The target was the IS21-like element helper ATPase IstB, from bacteria.

Target sequence: MISVDTIVQQLTILNLTGFKDSLLHQSNDANYSSLSFEERLYHLFEAEIIQRDNKRIKRVLQAATLKDKTASLDQIEYLPKRNLDKSVIMSLATGNFIKNNQNVLITGPSGVGKSFTMQCLARRAIDLGYTTKYYRVSNLLEEIRVSRMAGNYTKTLAKISKFKLLLLDDFGVSALRPDEVNDLFEIIEDRVFNGSIIITAQLPIKDWHAYLGNETIADAMMDRLIHTAHKLELKGGSMREYLAKK

Starting minibinder sequence: MSEIEREIEREARALVRKMMRLFRETKKEAKKKGKKTFEEKLQVLLNNEFLMKMFNSIHESMDEIVEMFTTDEIKLVRKAMRKSFKEMLAAEQ

Modelled complex:
């Protein structure tokens, strides 16, 4: 009699964890005794596909460096005052906006849950397998400035351009130097037909052009950001205060 | 049928075809060695250099599929795989 333990040891050496776990499950479940060799082996291969997809999701999650790794869509509170439509969120949750290289613009006053909503959508995108990266805008611009000083500017932009979903949190908080406006434009330009951006801002969209300063760059940047963008204008009171009462 | 749906079906069918070839060759080798149980046949596969080349080719294709499709699309790939598998298994009766 061949020992299942011997086969499990070989699968472990081969690093075939989906195969191994499914084999052990089959060995303990009498329902599999009626299946053919082909059917049992097929199920082992299917389990391995599932495991590989799960491993990919873990890698994407780690690389995203999310601000809040525990955020998820089921945590969103659809309070009437928030102007946050569940059907719109569920539509975005399909990931179709990422497939279509469309952007999402989330605006509203401090504390209404812009960053949290962004993180919930990002977590869903990661669970779908989309490579994702989170930046607070000020930190991104500083990283680019440092990379330019180190001679790594092109390499840094190339790294950023590889993410299917880029999360830019707190746009419009502080004044931008002209070089920072140029850098932000390069990032946005590289994403046309190549990826999606979710941006959060307290600054209303109507004020973004003036905020950017340089009329030629602002025209081009707004055209790329807003064309076919999904716009969420959040309202209501502080979500921190609301959640504290719960 | 969208282009992505056609690609899903093509990749699923190709992968199952590789699996069916491996299954058939494993059964032939197991029969030569008088091995009958599932575990015995699986051991024959894992210890045979030619069968392991086929086995590894399937795993390479699975890696390509996981890189090519989103998680929701992989669910569709798996559905198409089950359909192809049932059809090809029935055809070998």
């Amino acid at each position: 009699m061949i020992s299942v333990d011997t086969i499990v040891q070989q699968l472990t050496i081969l690093n075939l964890t989906g195969f191994k776990d499914s084999l052990l499950h089959q060995s303990n479940d009498a329902n599999y005794s009626s299946l053919s060799f082909e059917e049992r082996l097929y199920h082992l291969f299917e389990a391995e596909i599932i495991q590989r997809d799960n491993k990919r999701i873990k890698r994407v999650l780690q690389a995203a460096t999310l601000k809040d790794k525990t955020a998820s869509l089921d945590q969103i509170e659809y309070l009437p005052k928030r102007n946050l439509d569940k059907s719109v969120i569920m539509s975005l949750a399909t990931g179709n906006f990422i497939k279509n290289n469309q952007n999402v613009l989330i605006t509203g006053p401090s504390g209404v849950g812009k960053s949290f909503t962004m993180q919930c959508l990002a977590r869903r995108a990661i669970d779908l397998g989309y490579t994702t990266k989170y930046y607070r805008v000020s930190n991104l611009l500083e990283e680019i400035r440092v990379s330019r000083m180190a001679g790594n500017y092109t390499k840094t932009l190339a790294k950023i351009s590889k993410f299917k979903l880029l999360l830019l949190d707190d746009f419009g908080v502080s004044a931008l130097r002209p070089d920072e406006v140029n850098d932000l434009f390069e990032i946005i330009e590289d994403r046309v037909f190549n990826g999606s951006i979710i941006i959060t801002a307290q600054l209303p969209i109507k004020d973004w052009h003036a905020y950017l300063g340089n009329e030629t760059i602002a025209d081009a940047m707004m055209d790329r950001l807003i064309h076919t963008a999904h716009k969420l204008e959040l309202k209501g009171g502080s979500m921190r205060e609301y959640l504290a009462k719960k | 049928m969208s282009e992505i749906e056609r690609e899903i079906e093509r990749e699923a069918r190709a992968l199952v075809r590789k699996m069916m070839r491996l299954f058939r060759e494993t059964k032939k080798e197991a029969k030569k060695k008088g091995k009958k149980t599932f575990e015995e046949k699986l051991q024959v596969l894992l210890n045979n250099e030619f069968l392991m080349k086929m086995f590894n080719s399937i795993h390479e294709s699975m890696d390509e599929i996981v890189e090519m499709f989103t998680t929701d699309e992989i669910k569709l790939v798996r559905k198409a795989m089950r359909k192809s598998f049932k059809e090809m298994l029935a055809a070998e009766q």

All structures and outcomes described here were computed, and no affinity was measured.

The first candidate carried F38Y+H59F, and predicted binding stayed about level. In binder helix 2, Y38 gained a hydrogen bond to target Q26 through its hydroxyl but lost contact with target L41 and L44. In helix 3, F59 kept the histidine's packing against target L16, F19, F45 and R52 and reached E48, but gave up the side-chain hydrogen bond to R52. Gains and losses may have cancelled, and the starting design remained the parent.

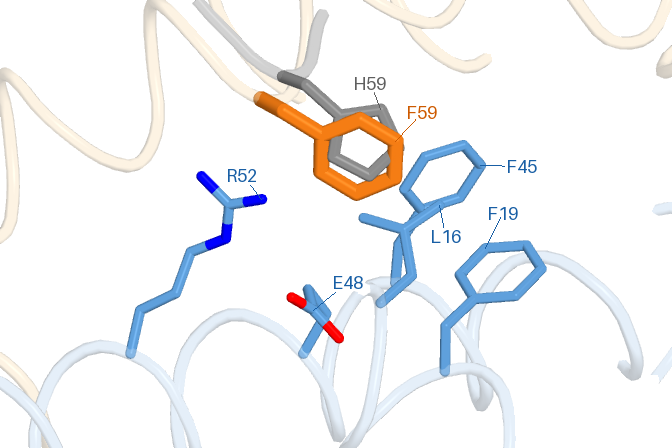
Binder mutation H59F beside target L16, F19, F45, E48 and R52, with the old side chain in gray, the new one in orange and target residues in blue. In every panel, a dashed line is a polar contact in that particular model; only those that persist from model to model count as bonds in the text.

Introduced into the binder, T26I+H59F gave a predicted affinity that was roughly conserved. In helix 1, isoleucine lay against target F37 just as threonine had, finding no new partner for its greater hydrophobicity. Binder F59 again traded hydrogen bonding to target R52 for contact with E48. Neither mutation was kept.

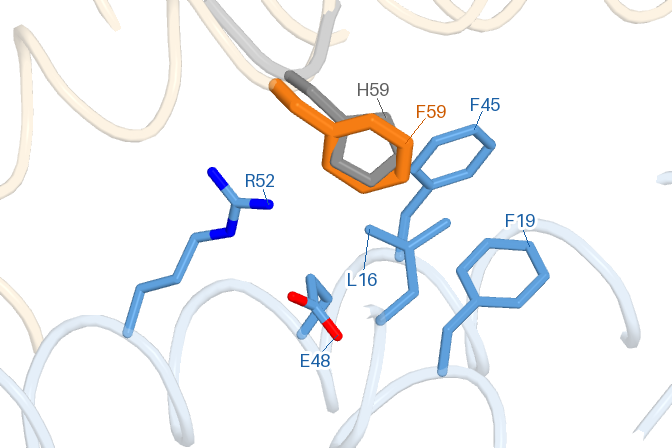
Binder mutation H59F with target L16, F19, F45, E48 and R52.

The T71S form of the binder was predicted to grip the target more tightly. At the start of helix 4, serine preserved threonine's hydrogen bond to target D53, along with the backbone hydrogen bond and packing with target L128. It lost the packing against target D53 and a hydrogen bond to the D127 backbone, so the contacts did not explain the gain. Possibly a hydroxyl fitted this site more easily without the neighboring methyl group. This candidate became the parent.

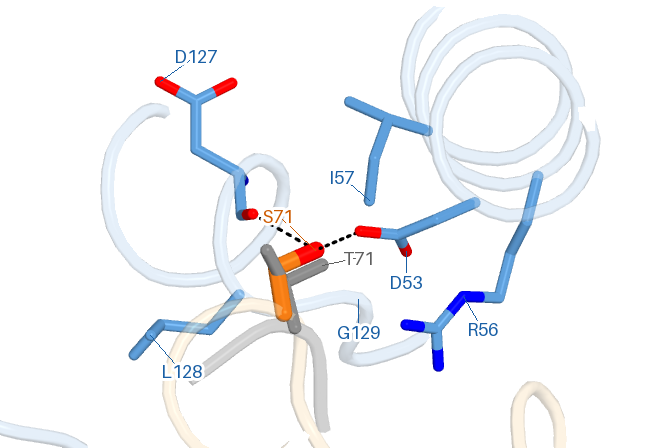
Binder mutation T71S with target D53, R56, I57, D127, L128 and G129.

Following R78F+L89Q, both in helix 4, the target was expected to be bound about as well as by the parent. Binder F78 gave up arginine's salt bridge to target E46 while extending its packing from E46 and I50 to I49. Binder Q89 only grazed target E38 and E39, on which leucine had rested. Added nonpolar contact may have offset these losses, and the parent was retained.

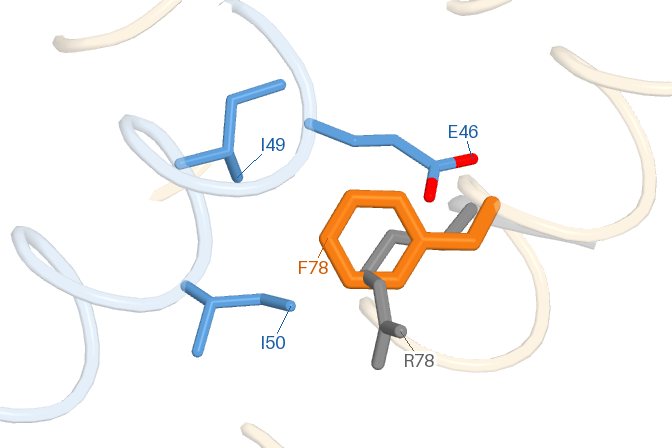
Binder mutation R78F with target E46, I49 and I50.

With Q43H+L46F in helix 2, modelled binding held steady. The larger F46 covered target I7 and L14 as well as leucine's partners, Q10 and L11. However, binder H43 lacked glutamine's hydrogen bond to target Q10, and binder N47 lost its own bond to that residue. Broader packing thus came with less polar pairing, and the mutations were dropped.

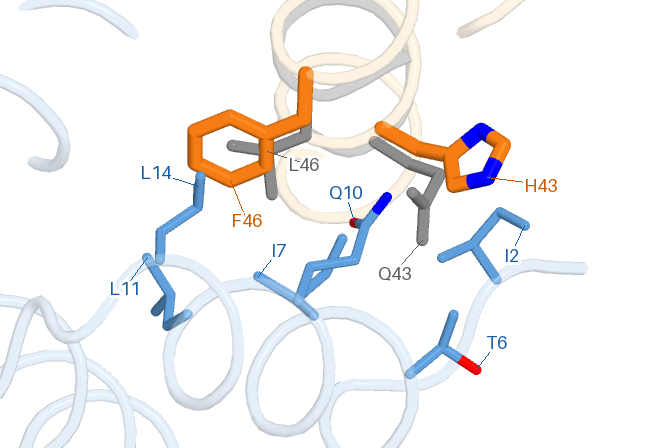
Binder mutations Q43H+L46F with target I2, T6, I7, Q10, L11 and L14.

M52E, in helix 3, left the computed affinity essentially unchanged. Methionine had only brushed target L14, and glutamate found no lasting partner. The position was probably too peripheral for the new charge to matter, and M52 stayed.

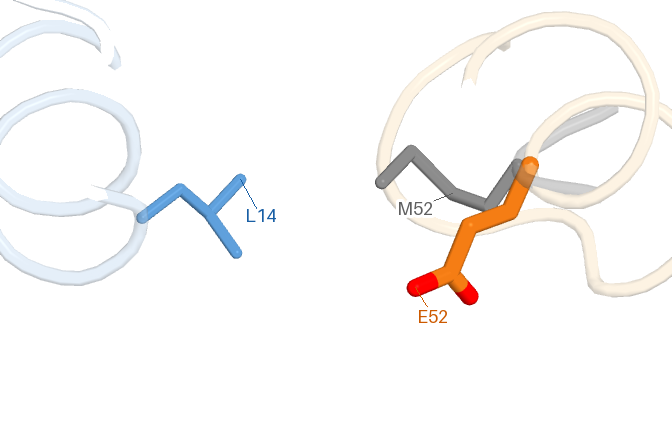
Binder mutation M52E near target L14.

The H59L+S71T form was predicted to hold the target less tightly than the parent. Binder L59 touched only target L16 and R52, losing histidine's packing on F19, F45 and E48 and its hydrogen bonding to R52. Binder T71 made the same contacts as serine, but reversed the earlier favorable mutation. Either change could have contributed to the decline, and both were discarded.

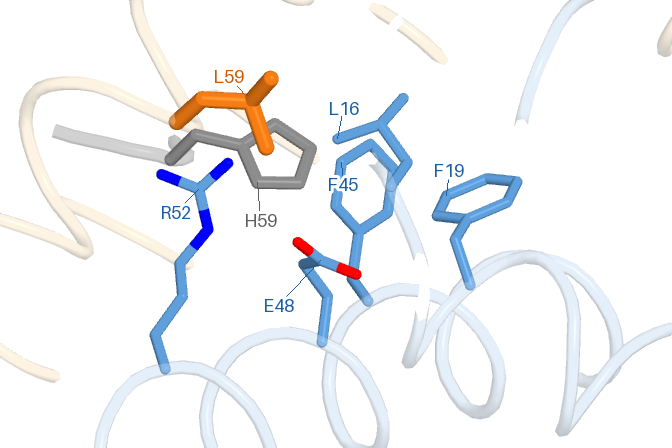
Binder mutation H59L with target L16, F19, F45, E48 and R52.

After F38Y+T70N, the target was expected to be bound better than by the parent. Binder Y38 again exchanged contact with target L41 and L44 for a hydrogen bond to Q26. In the loop before helix 4, N70 kept threonine's packing against target L128 and Y130, and added a hydrogen bond to Y130, plausibly through the longer reach of its amide. F38Y had brought no gain alongside H59F, but neither of the present mutations was tested alone, so the credit belonged to the pair. Both joined S71 in the new parent.

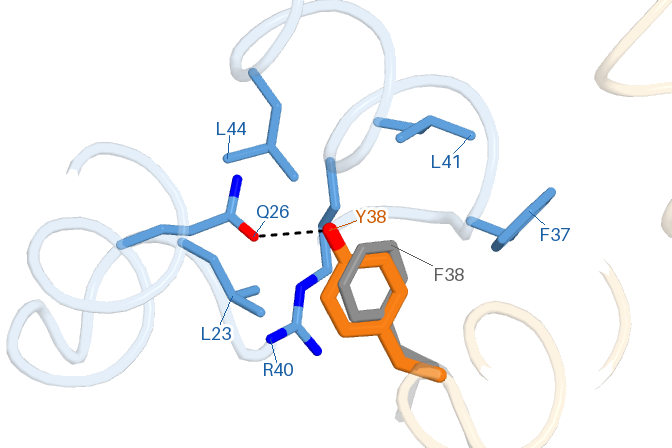
Binder mutation F38Y with target L23, Q26, F37, R40, L41 and L44.

On making D72E in helix 4, predicted binding fell sharply. Glutamate, like aspartate, formed a salt bridge with target R124 and lay against L128, so the contacts offered no explanation. The extra methylene may have strained the local fit, or aspartate may have better stabilized the first turn of the helix. Conserving charge was evidently not enough, and D72 was retained.

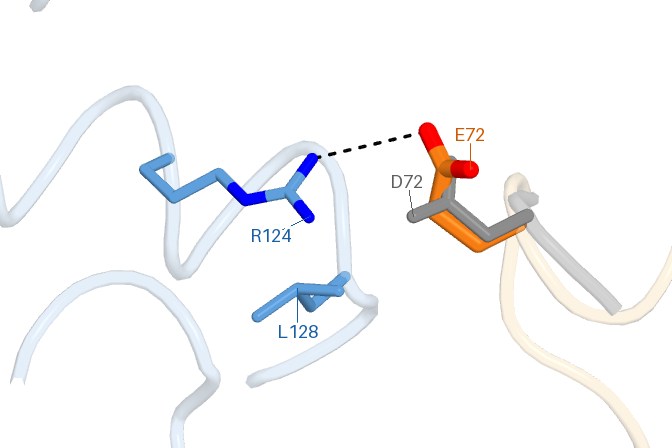
Binder mutation D72E with target R124 and L128.

Introduced into the parent, H59L+N70T gave a lower modelled affinity. Binder L59 touched target L16 and R52 but lost the packing on F45 and E48 and the hydrogen bonding to R52. Binder T70 forfeited the hydrogen bond to target Y130. Leucine at 59 had now appeared in two weaker candidates, suggesting that a flat ring suited the site better, although each also undid an accepted mutation. The parent stood.

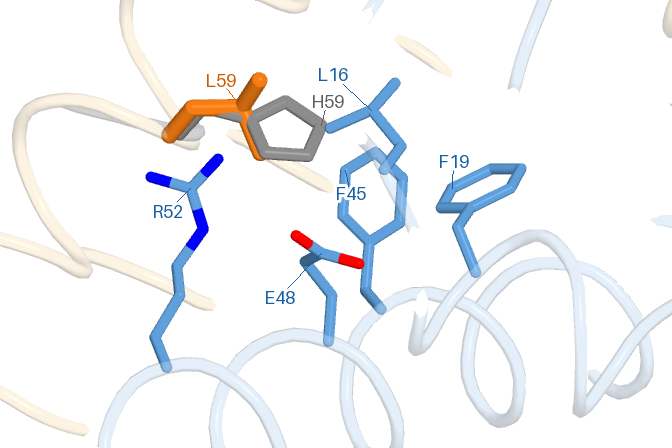
Binder mutation H59L with target L16, F19, F45, E48 and R52.

The F23L+D63F form was computed to grip the target about as tightly as the parent. In helix 1, binder L23 kept target E38 and L41 and picked up F37, but no longer reached Y42 or F45. In helix 3, F63 could not replace aspartate's salt bridge and scarcely met target R52. Binder H59 also left that arginine and hydrogen-bonded to target E48 instead, which may have compensated in part. Neither mutation was carried forward.

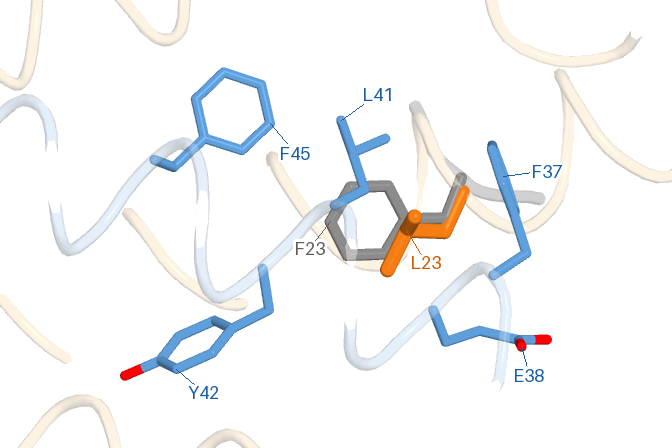
Binder mutation F23L with target F37, E38, L41, Y42 and F45.

Following K86E, the target was predicted to be bound much as before. Neither lysine nor glutamate at this helix 4 position made a persistent contact with the target, which probably explained why a charge reversal mattered so little. The parent kept K86.

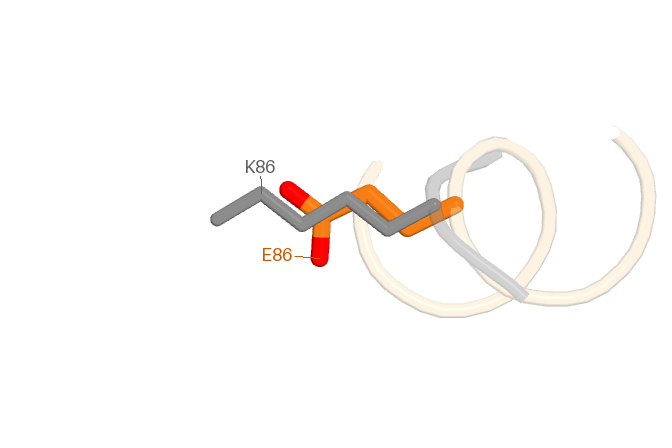
Binder mutation K86E, with no target residue close enough to be drawn.

With M62L+V66Y in helix 3, predicted binding went down. Flexible M62 had stretched across target F45, E48, I49 and R52, whereas branched leucine touched only I49. Binder Y66 kept valine's contacts with target R56, added packing on R52 and D53, and hydrogen-bonded to the I49 backbone. Lost coverage at 62 or crowding by the tyrosine could have outweighed these additions, and the pair was rejected.

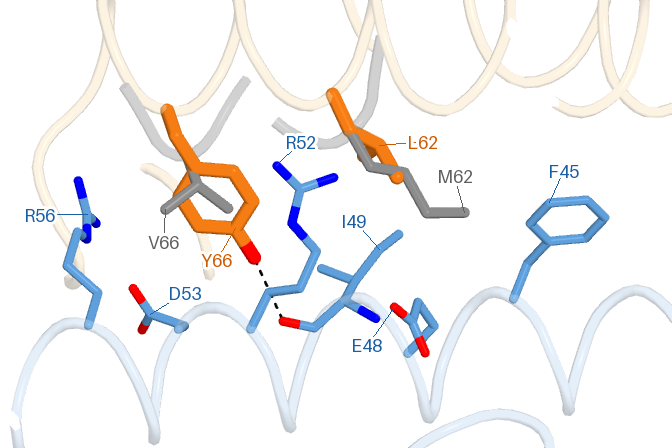
Binder mutations M62L+V66Y with target F45, E48, I49, R52, D53 and R56.

S71N gave a modelled affinity far below the parent's. In the parent, binder S71 hydrogen-bonded to target D53 and to the backbone of D127 and L128. Asparagine kept the bond to D53 and leaned on D127, but lost the bonds to the target backbone and the packing on L128. Together with the threonine result, this suggested a tight site best served by a small hydroxyl side chain. Serine stayed.

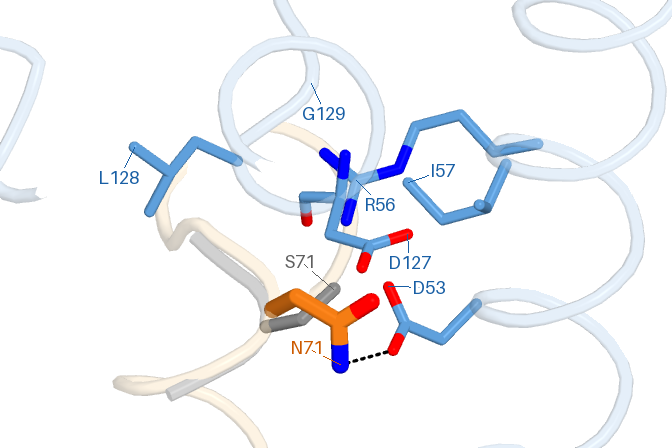
Binder mutation S71N with target D53, R56, I57, D127, L128 and G129.

The K27Q form was expected to hold the target about as firmly as the parent. In helix 1, glutamine still lay against target F37 and replaced lysine's salt bridge to target E38 with a hydrogen bond. A neutral donor apparently sufficed there, but offered no advantage, and K27 was retained.

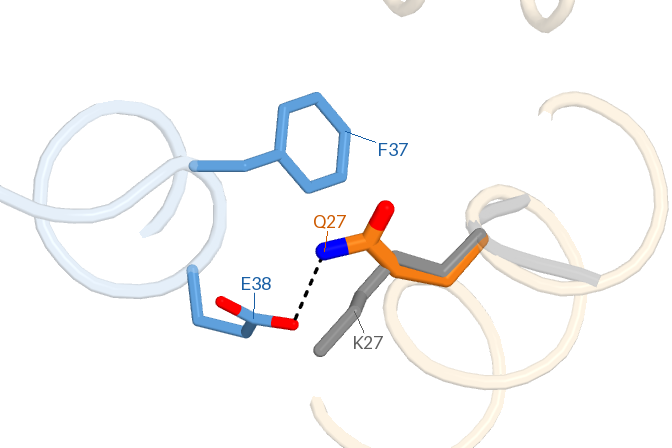
Binder mutation K27Q with target F37 and E38.

The best design overall carried F38Y+T70N+T71S. It was predicted to bind far better than the starting design, with a confidently modelled interface.

Final sequence: MSEIEREIEREARALVRKMMRLFRETKKEAKKKGKKTYEEKLQVLLNNEFLMKMFNSIHESMDEIVEMFNSDEIKLVRKAMRKSFKEMLAAEQ

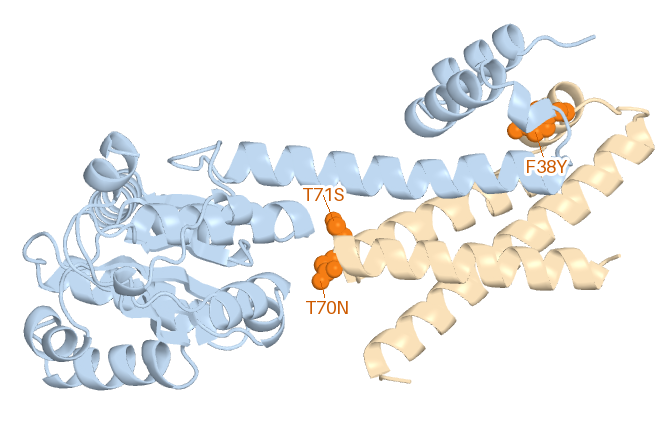
The final complex, with the target in pale blue, the binder in pale orange and the side chains that differ from the start as orange spheres.

The predictions favored a binder that paired broad hydrophobic coverage with a precise polar fit. Binder M19, L22, F23, F55, I58, M62, M81 and F85 covered the target surface around Y42, F45 and I49, while binder L42 and L46 met target I7, L23 and L11. Most of these positions were never varied, so their role was inferred from contacts alone. Around them, binder K27, D63, E73, R78 and R82 supplied charges complementary to target E38, R52, K99 and E46, although candidates lacking the salt bridge at 27, 63 or 78 held level.

The clearest preferences lay where helix 4 began. The models favored a small hydroxyl side chain, serine, at binder position 71 to bond with target D53 and the D127–L128 backbone, and a short acid, aspartate, at 72 facing target R124. Binder N70 and Y38 were favored as a pair, offering hydrogen bonds to target Y130 and Q26. Candidates with histidine or phenylalanine at binder position 59, beside target F45 and R52, fared similarly. The predictions argued most strongly against asparagine at 71 and glutamate at 72, and also against threonine at 71, the M62L+V66Y pair and, less conclusively, leucine at 59. Added charge at peripheral position 52 and reversed charge at 86 brought no predicted benefit.